# Mutational analysis of a minibinder against a bacterial arsenate reductase family protein

Target, a bacterial arsenate reductase family protein (possibly a single domain of it): MQFYGYKNCSSCKSAEKFLTQKKIPYAFIDVTSTPPSAKELTRFHKISGLELKKFLNTSGEVYREMGLKDKLSSMSEAEIIKLLASNGRLIKRPLIASDDQITLGFKEEHMKVWTTK

Starting design, a 72-residue minibinder: MSEYDKEALRRLGRQFIEAGRNMDERRARRLVMRMKRYLTPEEVEILMSIIENGQYDEDEAARYFEKRAAAR

Modelled complex:
Amino acid sequence: MQFYGYKNCSSCKSAEKFLTQKKIPYAFIDVTSTPPSAKELTRFHKISGLELKKFLNTSGEVYREMGLKDKLSSMSEAEIIKLLASNGRLIKRPLIASDDQITLGFKEEHMKVWTTK
Amino acid sequence: MSEYDKEALRRLGRQFIEAGRNMDERRARRLVMRMKRYLTPEEVEILMSIIENGQYDEDEAARYFEKRAAAR
């Protein structure tokens, strides 16, 4: 189970606490230094069934600085995937991935998927 | 902004970061409402979206409030 996060992100700290308390093993990956590749993001998108826009940290500094609110409607899925892979600060944190499950951000209700088999 | 206003914003910013650390959405929203007098409507919207999306980044927030308090 891959955990893409950032150490000083409160949602990431809460998600780690949840997984640790449930004794669920994971590999922590600093999303800012080692973002998922375009291939990995394509796989995560397919597994999640979510719109790619859900993968974007729309509350983040980089999203705002790039003016993405006004640009996203003109971008293809391939362009959005390349963008996410190019700057991990654009990725909603934490991004938690297994072979068949994806979660984005932290809501305790959503984290329950990791406690089931 | 006056030095009073800059210090008030820095204090409220530190409290916002602390509220985010505890995932205390109610407190975080109250703090944003108190910060409104120092911020543009767009800046308020950004902070509210951080709360709603649970995307608290302590380093980004600290840089933001420091820069904002240093601005005129």

The site on the target is largely polar. It includes Y6 and N8 in a loop, S10, S11 and K13 in the adjoining helix, a stretch from S59 to R64, and the basic residues R89, K92 and R93. The binder meets it mainly with helix 3, the following loop and the start of helix 4, with further contacts around the end of helix 1.

All structures and outcomes described here are computed, and none has been measured experimentally. Each mutant is compared with the template, the best design up to that point, which is initially the starting design. Mutations always refer to binder residues.

## R21W/E58Y

Binder R21, in helix 1, lies near the like-charged target K13. Binder E58, in helix 4, forms a salt bridge with that lysine, packs against target N8 and shares a backbone hydrogen bond with it. Replacing both with aromatic residues gives a large predicted loss, and the pair is dropped.

The mutant has no reliable binding pose. Loss of the salt bridge or the added bulk could outweigh any relief of charge repulsion, but the two mutations cannot be judged separately.

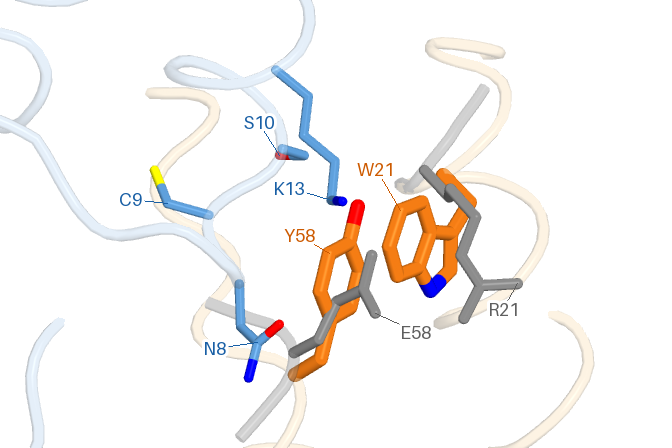
R21W/E58Y near target N8, C9, S10 and K13, with old side chains in gray, new ones in orange and target residues in blue. Throughout, dashed lines are the polar contacts of just the one model drawn; the description keeps to bonds found in a majority of the models.

## D57P/E60L

Binder D57, in the loop before helix 4, rests against target Y6 and forms a salt bridge with target R93. Binder E60, in helix 4, lies against target E61 and hydrogen bonds to its backbone, despite their shared charge. The double mutant ranks far lower, so the template is unchanged.

Its placement on the target is uncertain. Two carboxylates with polar partners disappear together, and proline also restricts the loop backbone; any of these changes could contribute.

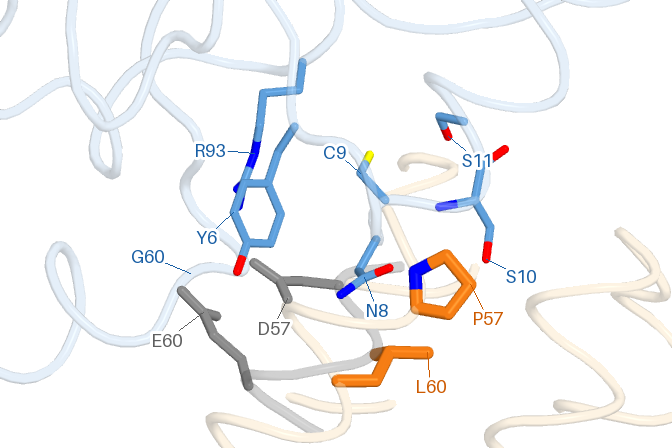
D57P/E60L laid onto the template's pose, with target Y6, N8, C9, S10, S11, G60 and R93.

## I46E

Binder I46, in helix 3, packs against target R64. Glutamate here is predicted to be deleterious and is not retained.

Although it could in principle pair with the arginine, no dependable pose emerges. One inference is that nonpolar contact with the long arginine side chain is worth more here than an opposite charge.

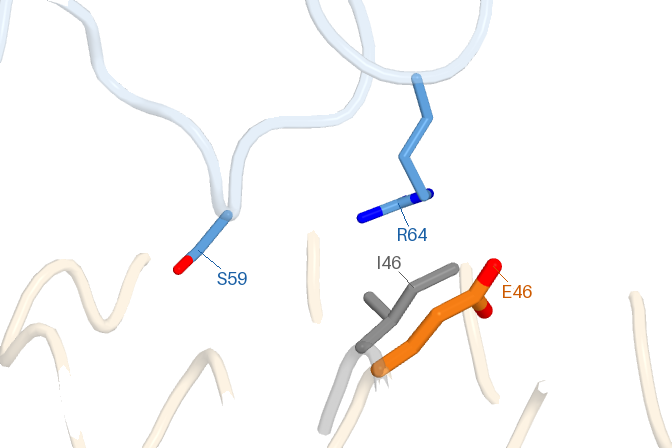
I46E with target S59 and R64.

## I50H

One turn further along helix 3, binder I50 packs against target S59. With histidine in its place, the modelled interaction gets much weaker, and the template keeps isoleucine.

The complex is too uncertain to assign new contacts. A flat imidazole ring may fit poorly in the space that the branched isoleucine occupies.

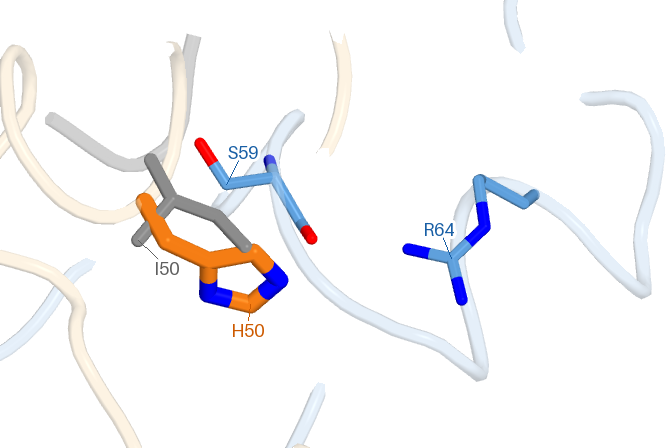
I50H with target S59 and R64.

## R11E

Binder R11, in helix 1, has no persistent contact with the target. Reversing its charge is predicted to be neutral, and the mutation is not carried forward.

The new glutamate also stays off the target, which probably explains the tolerance. Elsewhere, binder E60 gains a salt bridge with target R89, without a clear effect on the ranking.

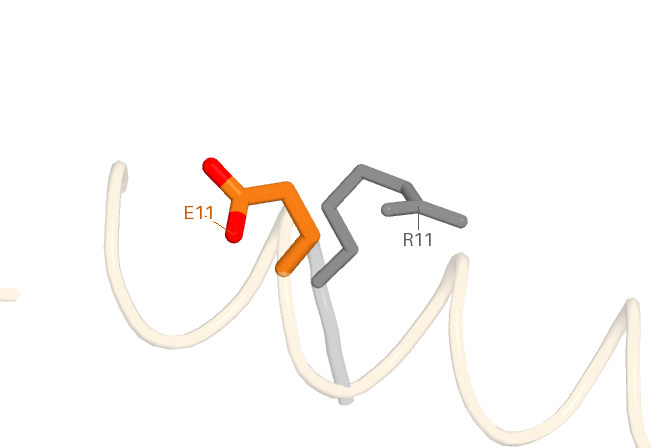
R11E, with no target residue close enough to be drawn.

## D59L

Binder D59, in helix 4, both hydrogen bonds to and packs against target Y6 and N8. The leucine mutant scores below the template and is set aside.

No pose can be assigned with confidence. Leucine branches like aspartate, but its side chain cannot accept hydrogen bonds from a tyrosine hydroxyl or an asparagine amide, a likely cause of the loss.

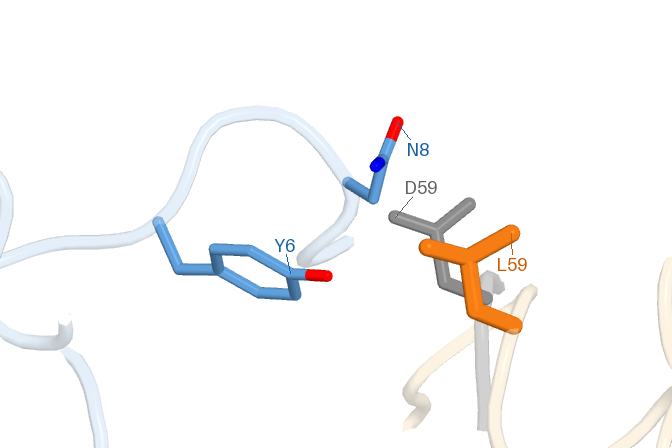
D59L with target Y6 and N8.

## Y56D

Binder Y56, in the loop after helix 3, packs against target S10, and their backbones are hydrogen bonded. Aspartate brings a predicted loss, so tyrosine stays.

The mutant lacks a well-defined pose. Aspartate retains the backbone groups needed for the hydrogen bond, which suggests that the tyrosine side chain matters, through packing or by supporting the loop.

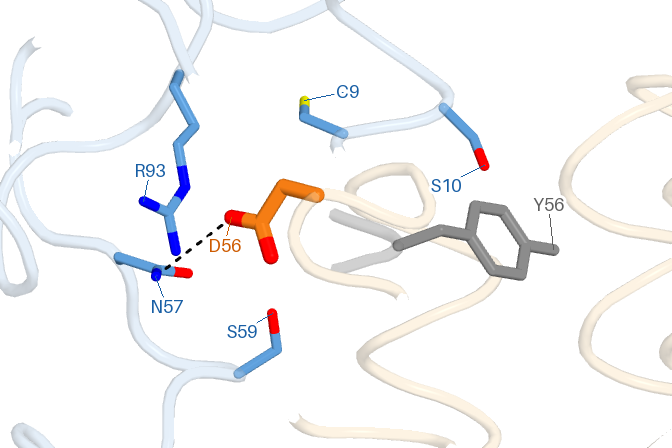
Y56D with target C9, S10, N57, S59 and R93.

## A61L

Binder A61 lies in helix 4, just after the acidic run from D57 to E60, and makes no steady contact with the target. The leucine mutant ranks higher and becomes the template.

Leucine does not engage the target either, but binder D57 gains a salt bridge with target R89. The larger side chain may improve packing within the binder and so position the acidic run, although the contacts do not establish this.

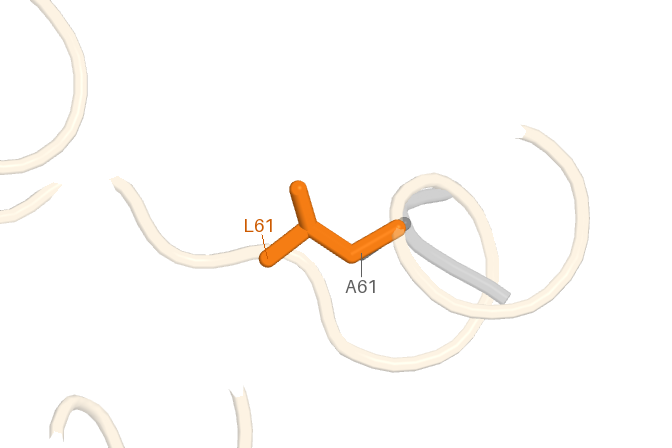
A61L, with no target residue close enough to be drawn.

## R27A

Binder R27, in helix 2, has no lasting target contact. Shortening it to alanine leaves the predicted interaction about the same, and the A61L template stands.

The alanine is also outside the interface. Binder M23 loses its packing against target S10, apparently at little cost.

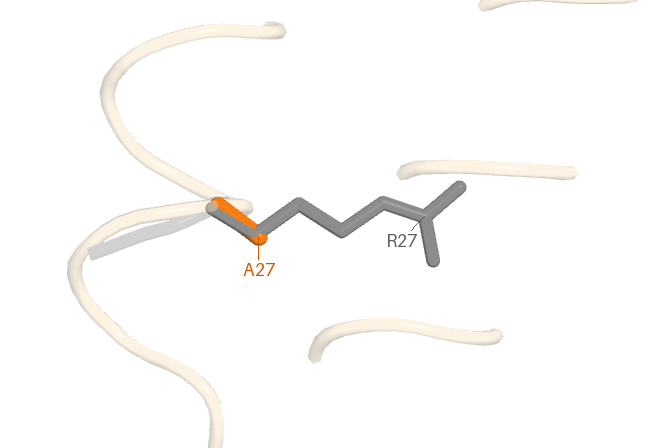
R27A, with no target residue close enough to be drawn.

## G20Q

Binder G20, near the end of helix 1, only grazes target S10 in this template, though its backbone hydrogen bonds to that serine in the starting design. Glutamine is predicted to be strongly deleterious and is discarded.

The binder no longer has a credible placement. Where the backbone comes this close to the target, there may be no room for a long side chain.

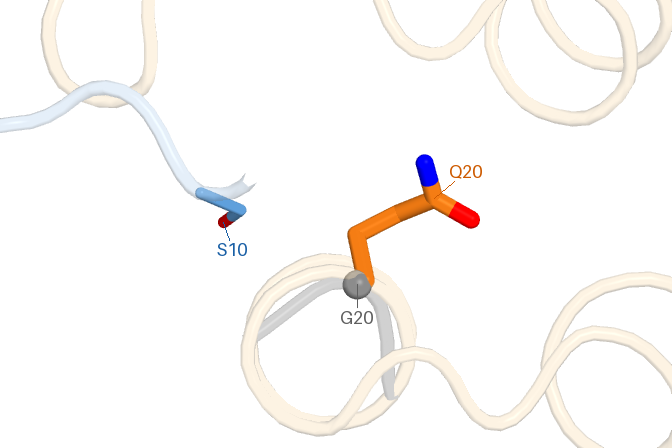
G20Q laid onto the template's pose, with target S10.

## E60A

Binder E60 still packs against the like-charged target E61 and hydrogen bonds to its backbone. The alanine mutant scores far below the template and is not kept.

It yields no reliable pose. Alanine removes any repulsion between the glutamates, but it also removes the side chain's reach and hydrogen-bonding capacity, which appear to count for more.

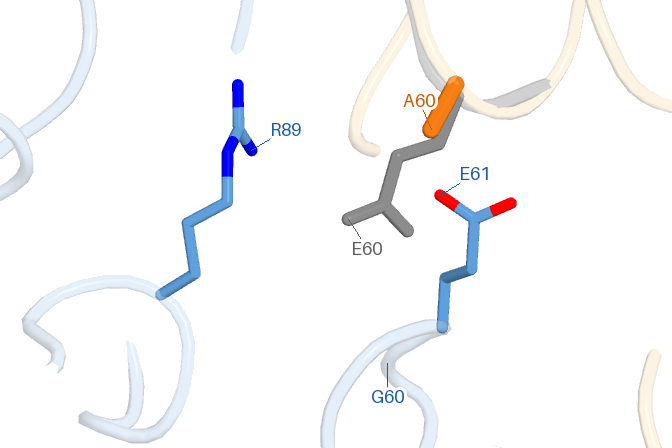
E60A laid onto the template's pose, with target G60, E61 and R89.

## D57Q

In the current template, binder D57 packs against target Y6 and forms salt bridges with target R89 and R93. The modelled interaction becomes much weaker with glutamine, so aspartate remains.

The binding mode is unresolved. Glutamine is polar, but it is longer and uncharged, so a short acidic side chain probably suits these arginines better. The earlier D57P/E60L result is consistent with this reading.

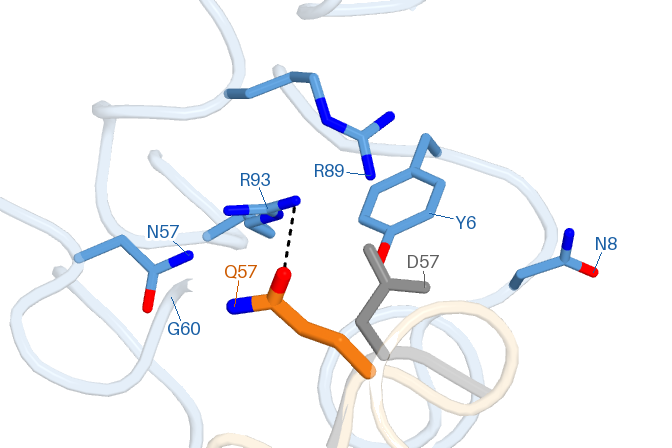
D57Q with target Y6, N8, N57, G60, R89 and R93.

## I50L

Binder I50 now makes only marginal contact with target S59. Its isomer leucine gives a large predicted loss and is not adopted.

As with histidine, no trustworthy pose results. So slight a contact does not explain the sensitivity. Since leucine preserves size and hydrophobicity, the β-branched shape of isoleucine may be what matters, perhaps for packing within the binder.

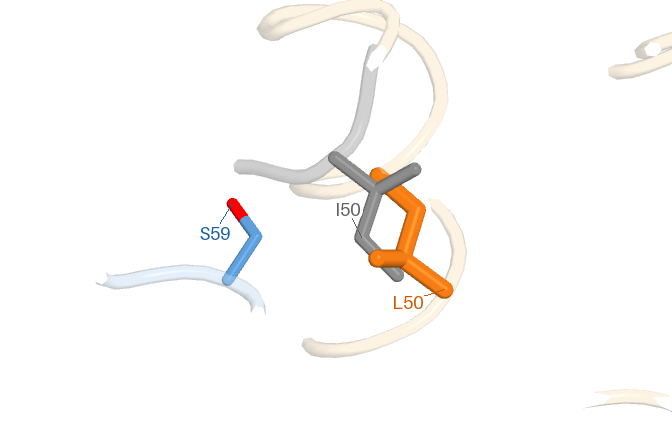
I50L with target S59.

## R11E in the A61L background

Binder R11 remains without a steady target partner in helix 1. The charge reversal ranks about level with the template and is again left out.

Glutamate makes no persistent contact either. The agreement between the two backgrounds suggests that charge at this position has little bearing on the interface.

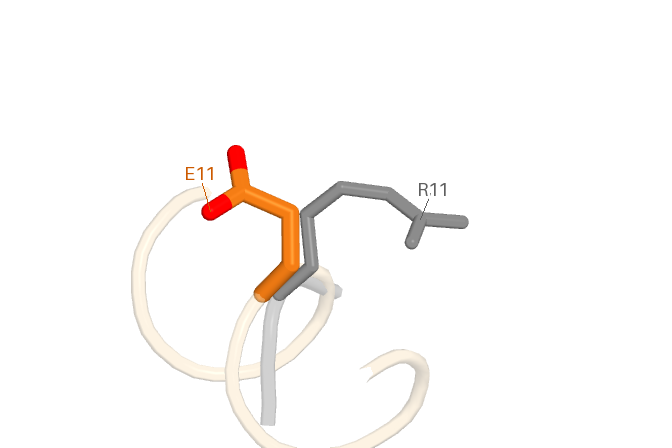
R11E, with no target residue near enough to be shown.

## E60Q

This mutation puts an amide in place of the carboxylate of binder E60, which packs against target E61 and hydrogen bonds to its backbone. The mutant ranks far lower, and glutamate is retained.

Its pose is uncertain even though glutamine has nearly the same shape and can form hydrogen bonds. The negative charge itself therefore seems important. A carboxylate is a strong hydrogen bond acceptor, and target R89, its partner in the first R11E mutant, is nearby.

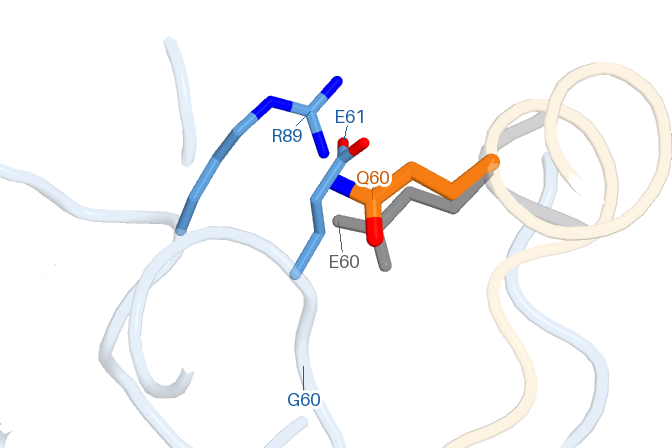
E60Q laid onto the template's pose, with target G60, E61 and R89.

## Y56M

Binder Y56 contacts target S10 through packing and a hydrogen bond between backbones. Methionine scores below the template and is not carried forward.

The backbone hydrogen bond survives, but packing against target S10 is lost from both this position and binder M23. Taken with Y56D, this suggests that the broad aromatic ring provides support that neither a small acid nor a flexible nonpolar chain replaces.

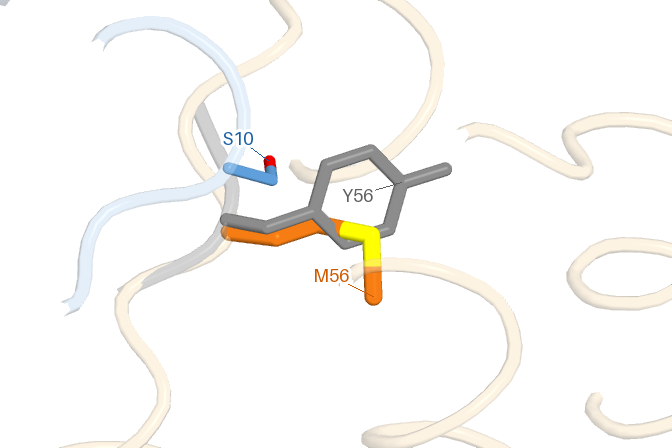
Y56M with target S10.

## E60L

Here leucine replaces binder E60, the helix 4 residue that packs against target E61 and bonds to its backbone, with D57 left intact. A large predicted loss follows, and the template does not change.

Again the binder cannot be placed reliably. Alanine, glutamine and leucine differ in size and polarity but all lack charge, which points to a need for the carboxylate. This mutation alone could account for the D57P/E60L outcome, though proline may also contribute.

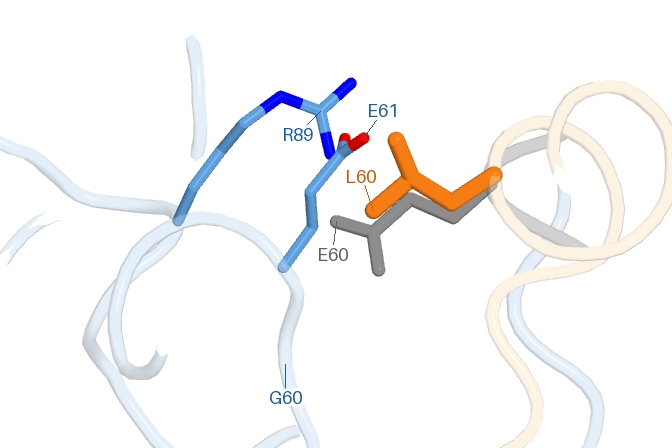
E60L laid onto the template's pose, with target G60, E61 and R89.

## Y64L

Binder Y64 sits in helix 4, one turn beyond L61, with no consistent target contact. Leucine is predicted to be beneficial, and the template now carries A61L/Y64L.

The new side chain also stays out of the interface. The only new contact brings binder R63 near the like-charged target R89, which does not explain a gain. Leucine favors helices and may help helix 4 settle against the rest of the binder.

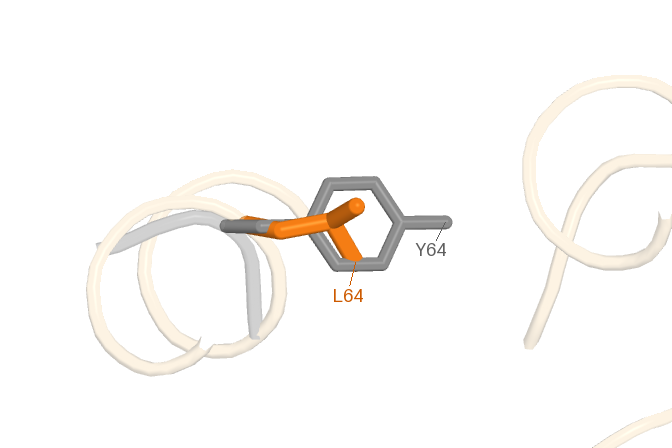
Y64L, with no target residue close enough to be drawn.

## E25N/A69I

Neither binder E25, in helix 2, nor binder A69, late in helix 4, contacts the target steadily. With both replaced, the modelled interaction gets stronger, and the pair joins the template.

Neither new residue engages the target. However, the backbone hydrogen bond from binder G20 to target S10 returns, and binder E60 gains a salt bridge with target R93. A subtle adjustment of the fold could be responsible, but the gain cannot be assigned to either mutation alone.

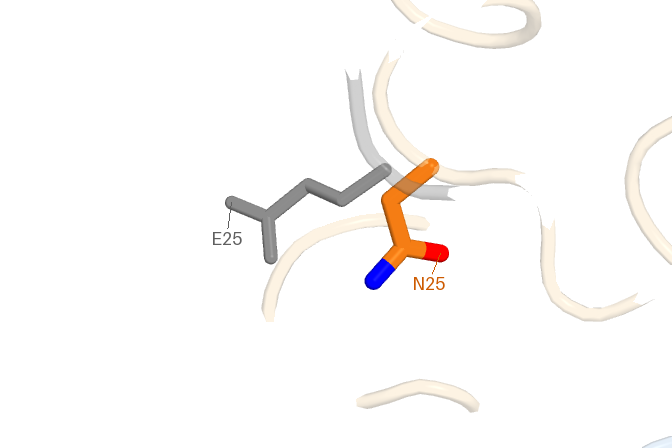
E25N from the E25N/A69I mutant, with no target residue close enough to be drawn.

## Final design

The best design overall carries E25N/A61L/Y64L/A69I: MSEYDKEALRRLGRQFIEAGRNMDNRRARRLVMRMKRYLTPEEVEILMSIIENGQYDEDELARLFEKRIAAR

It ranks far higher than the starting design, and its interface is predicted with confidence.

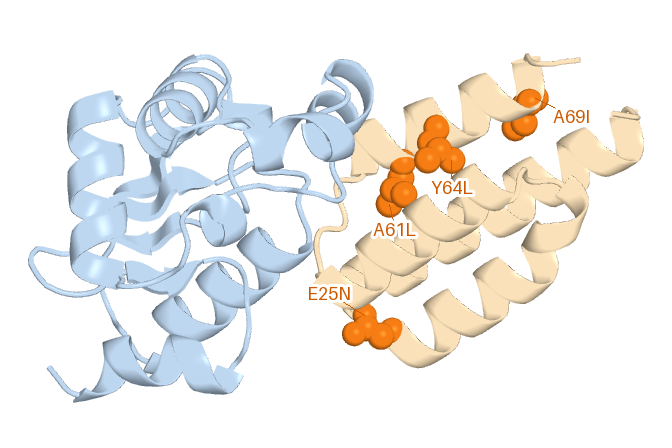
The final complex, with the target in pale blue, the binder in pale orange and side chains that differ from the start as orange spheres.

## What this target wants from a binder

The predictions favor an acidic run where the binder's loop enters helix 4. In the final design, binder D57 pairs with target R93, E58 with target K13, and E60 with target R89 and R93, while binder D59 hydrogen bonds to target Y6 and N8. Single mutants support keeping carboxylates at binder positions 57, 59 and 60, even with target E61 next to the last. Binder E58 is tested only in a double mutant.

Around this run, the predictions favor tyrosine at binder position 56 and glycine at 20, both by target S10, and isoleucine at 46, against target R64. Isoleucine is also preferred at binder position 50, despite little direct contact. Binder S49 and N53 hydrogen bond to target S59, Q55 contacts target K92 and R93, and R63 pairs with target E61, but these remain untested.

The changes to avoid, on this evidence, are neutralizing the acidic run, putting a long side chain at binder position 20, and replacing Y56, I46 or I50, even with the other hydrophobic residues tried. Binder positions 11 and 27 appear tolerant. Every predicted gain comes from positions without steady target contact, notably the leucines at 61 and 64, so the predictions favor preserving the contact residues while refining the scaffold behind them.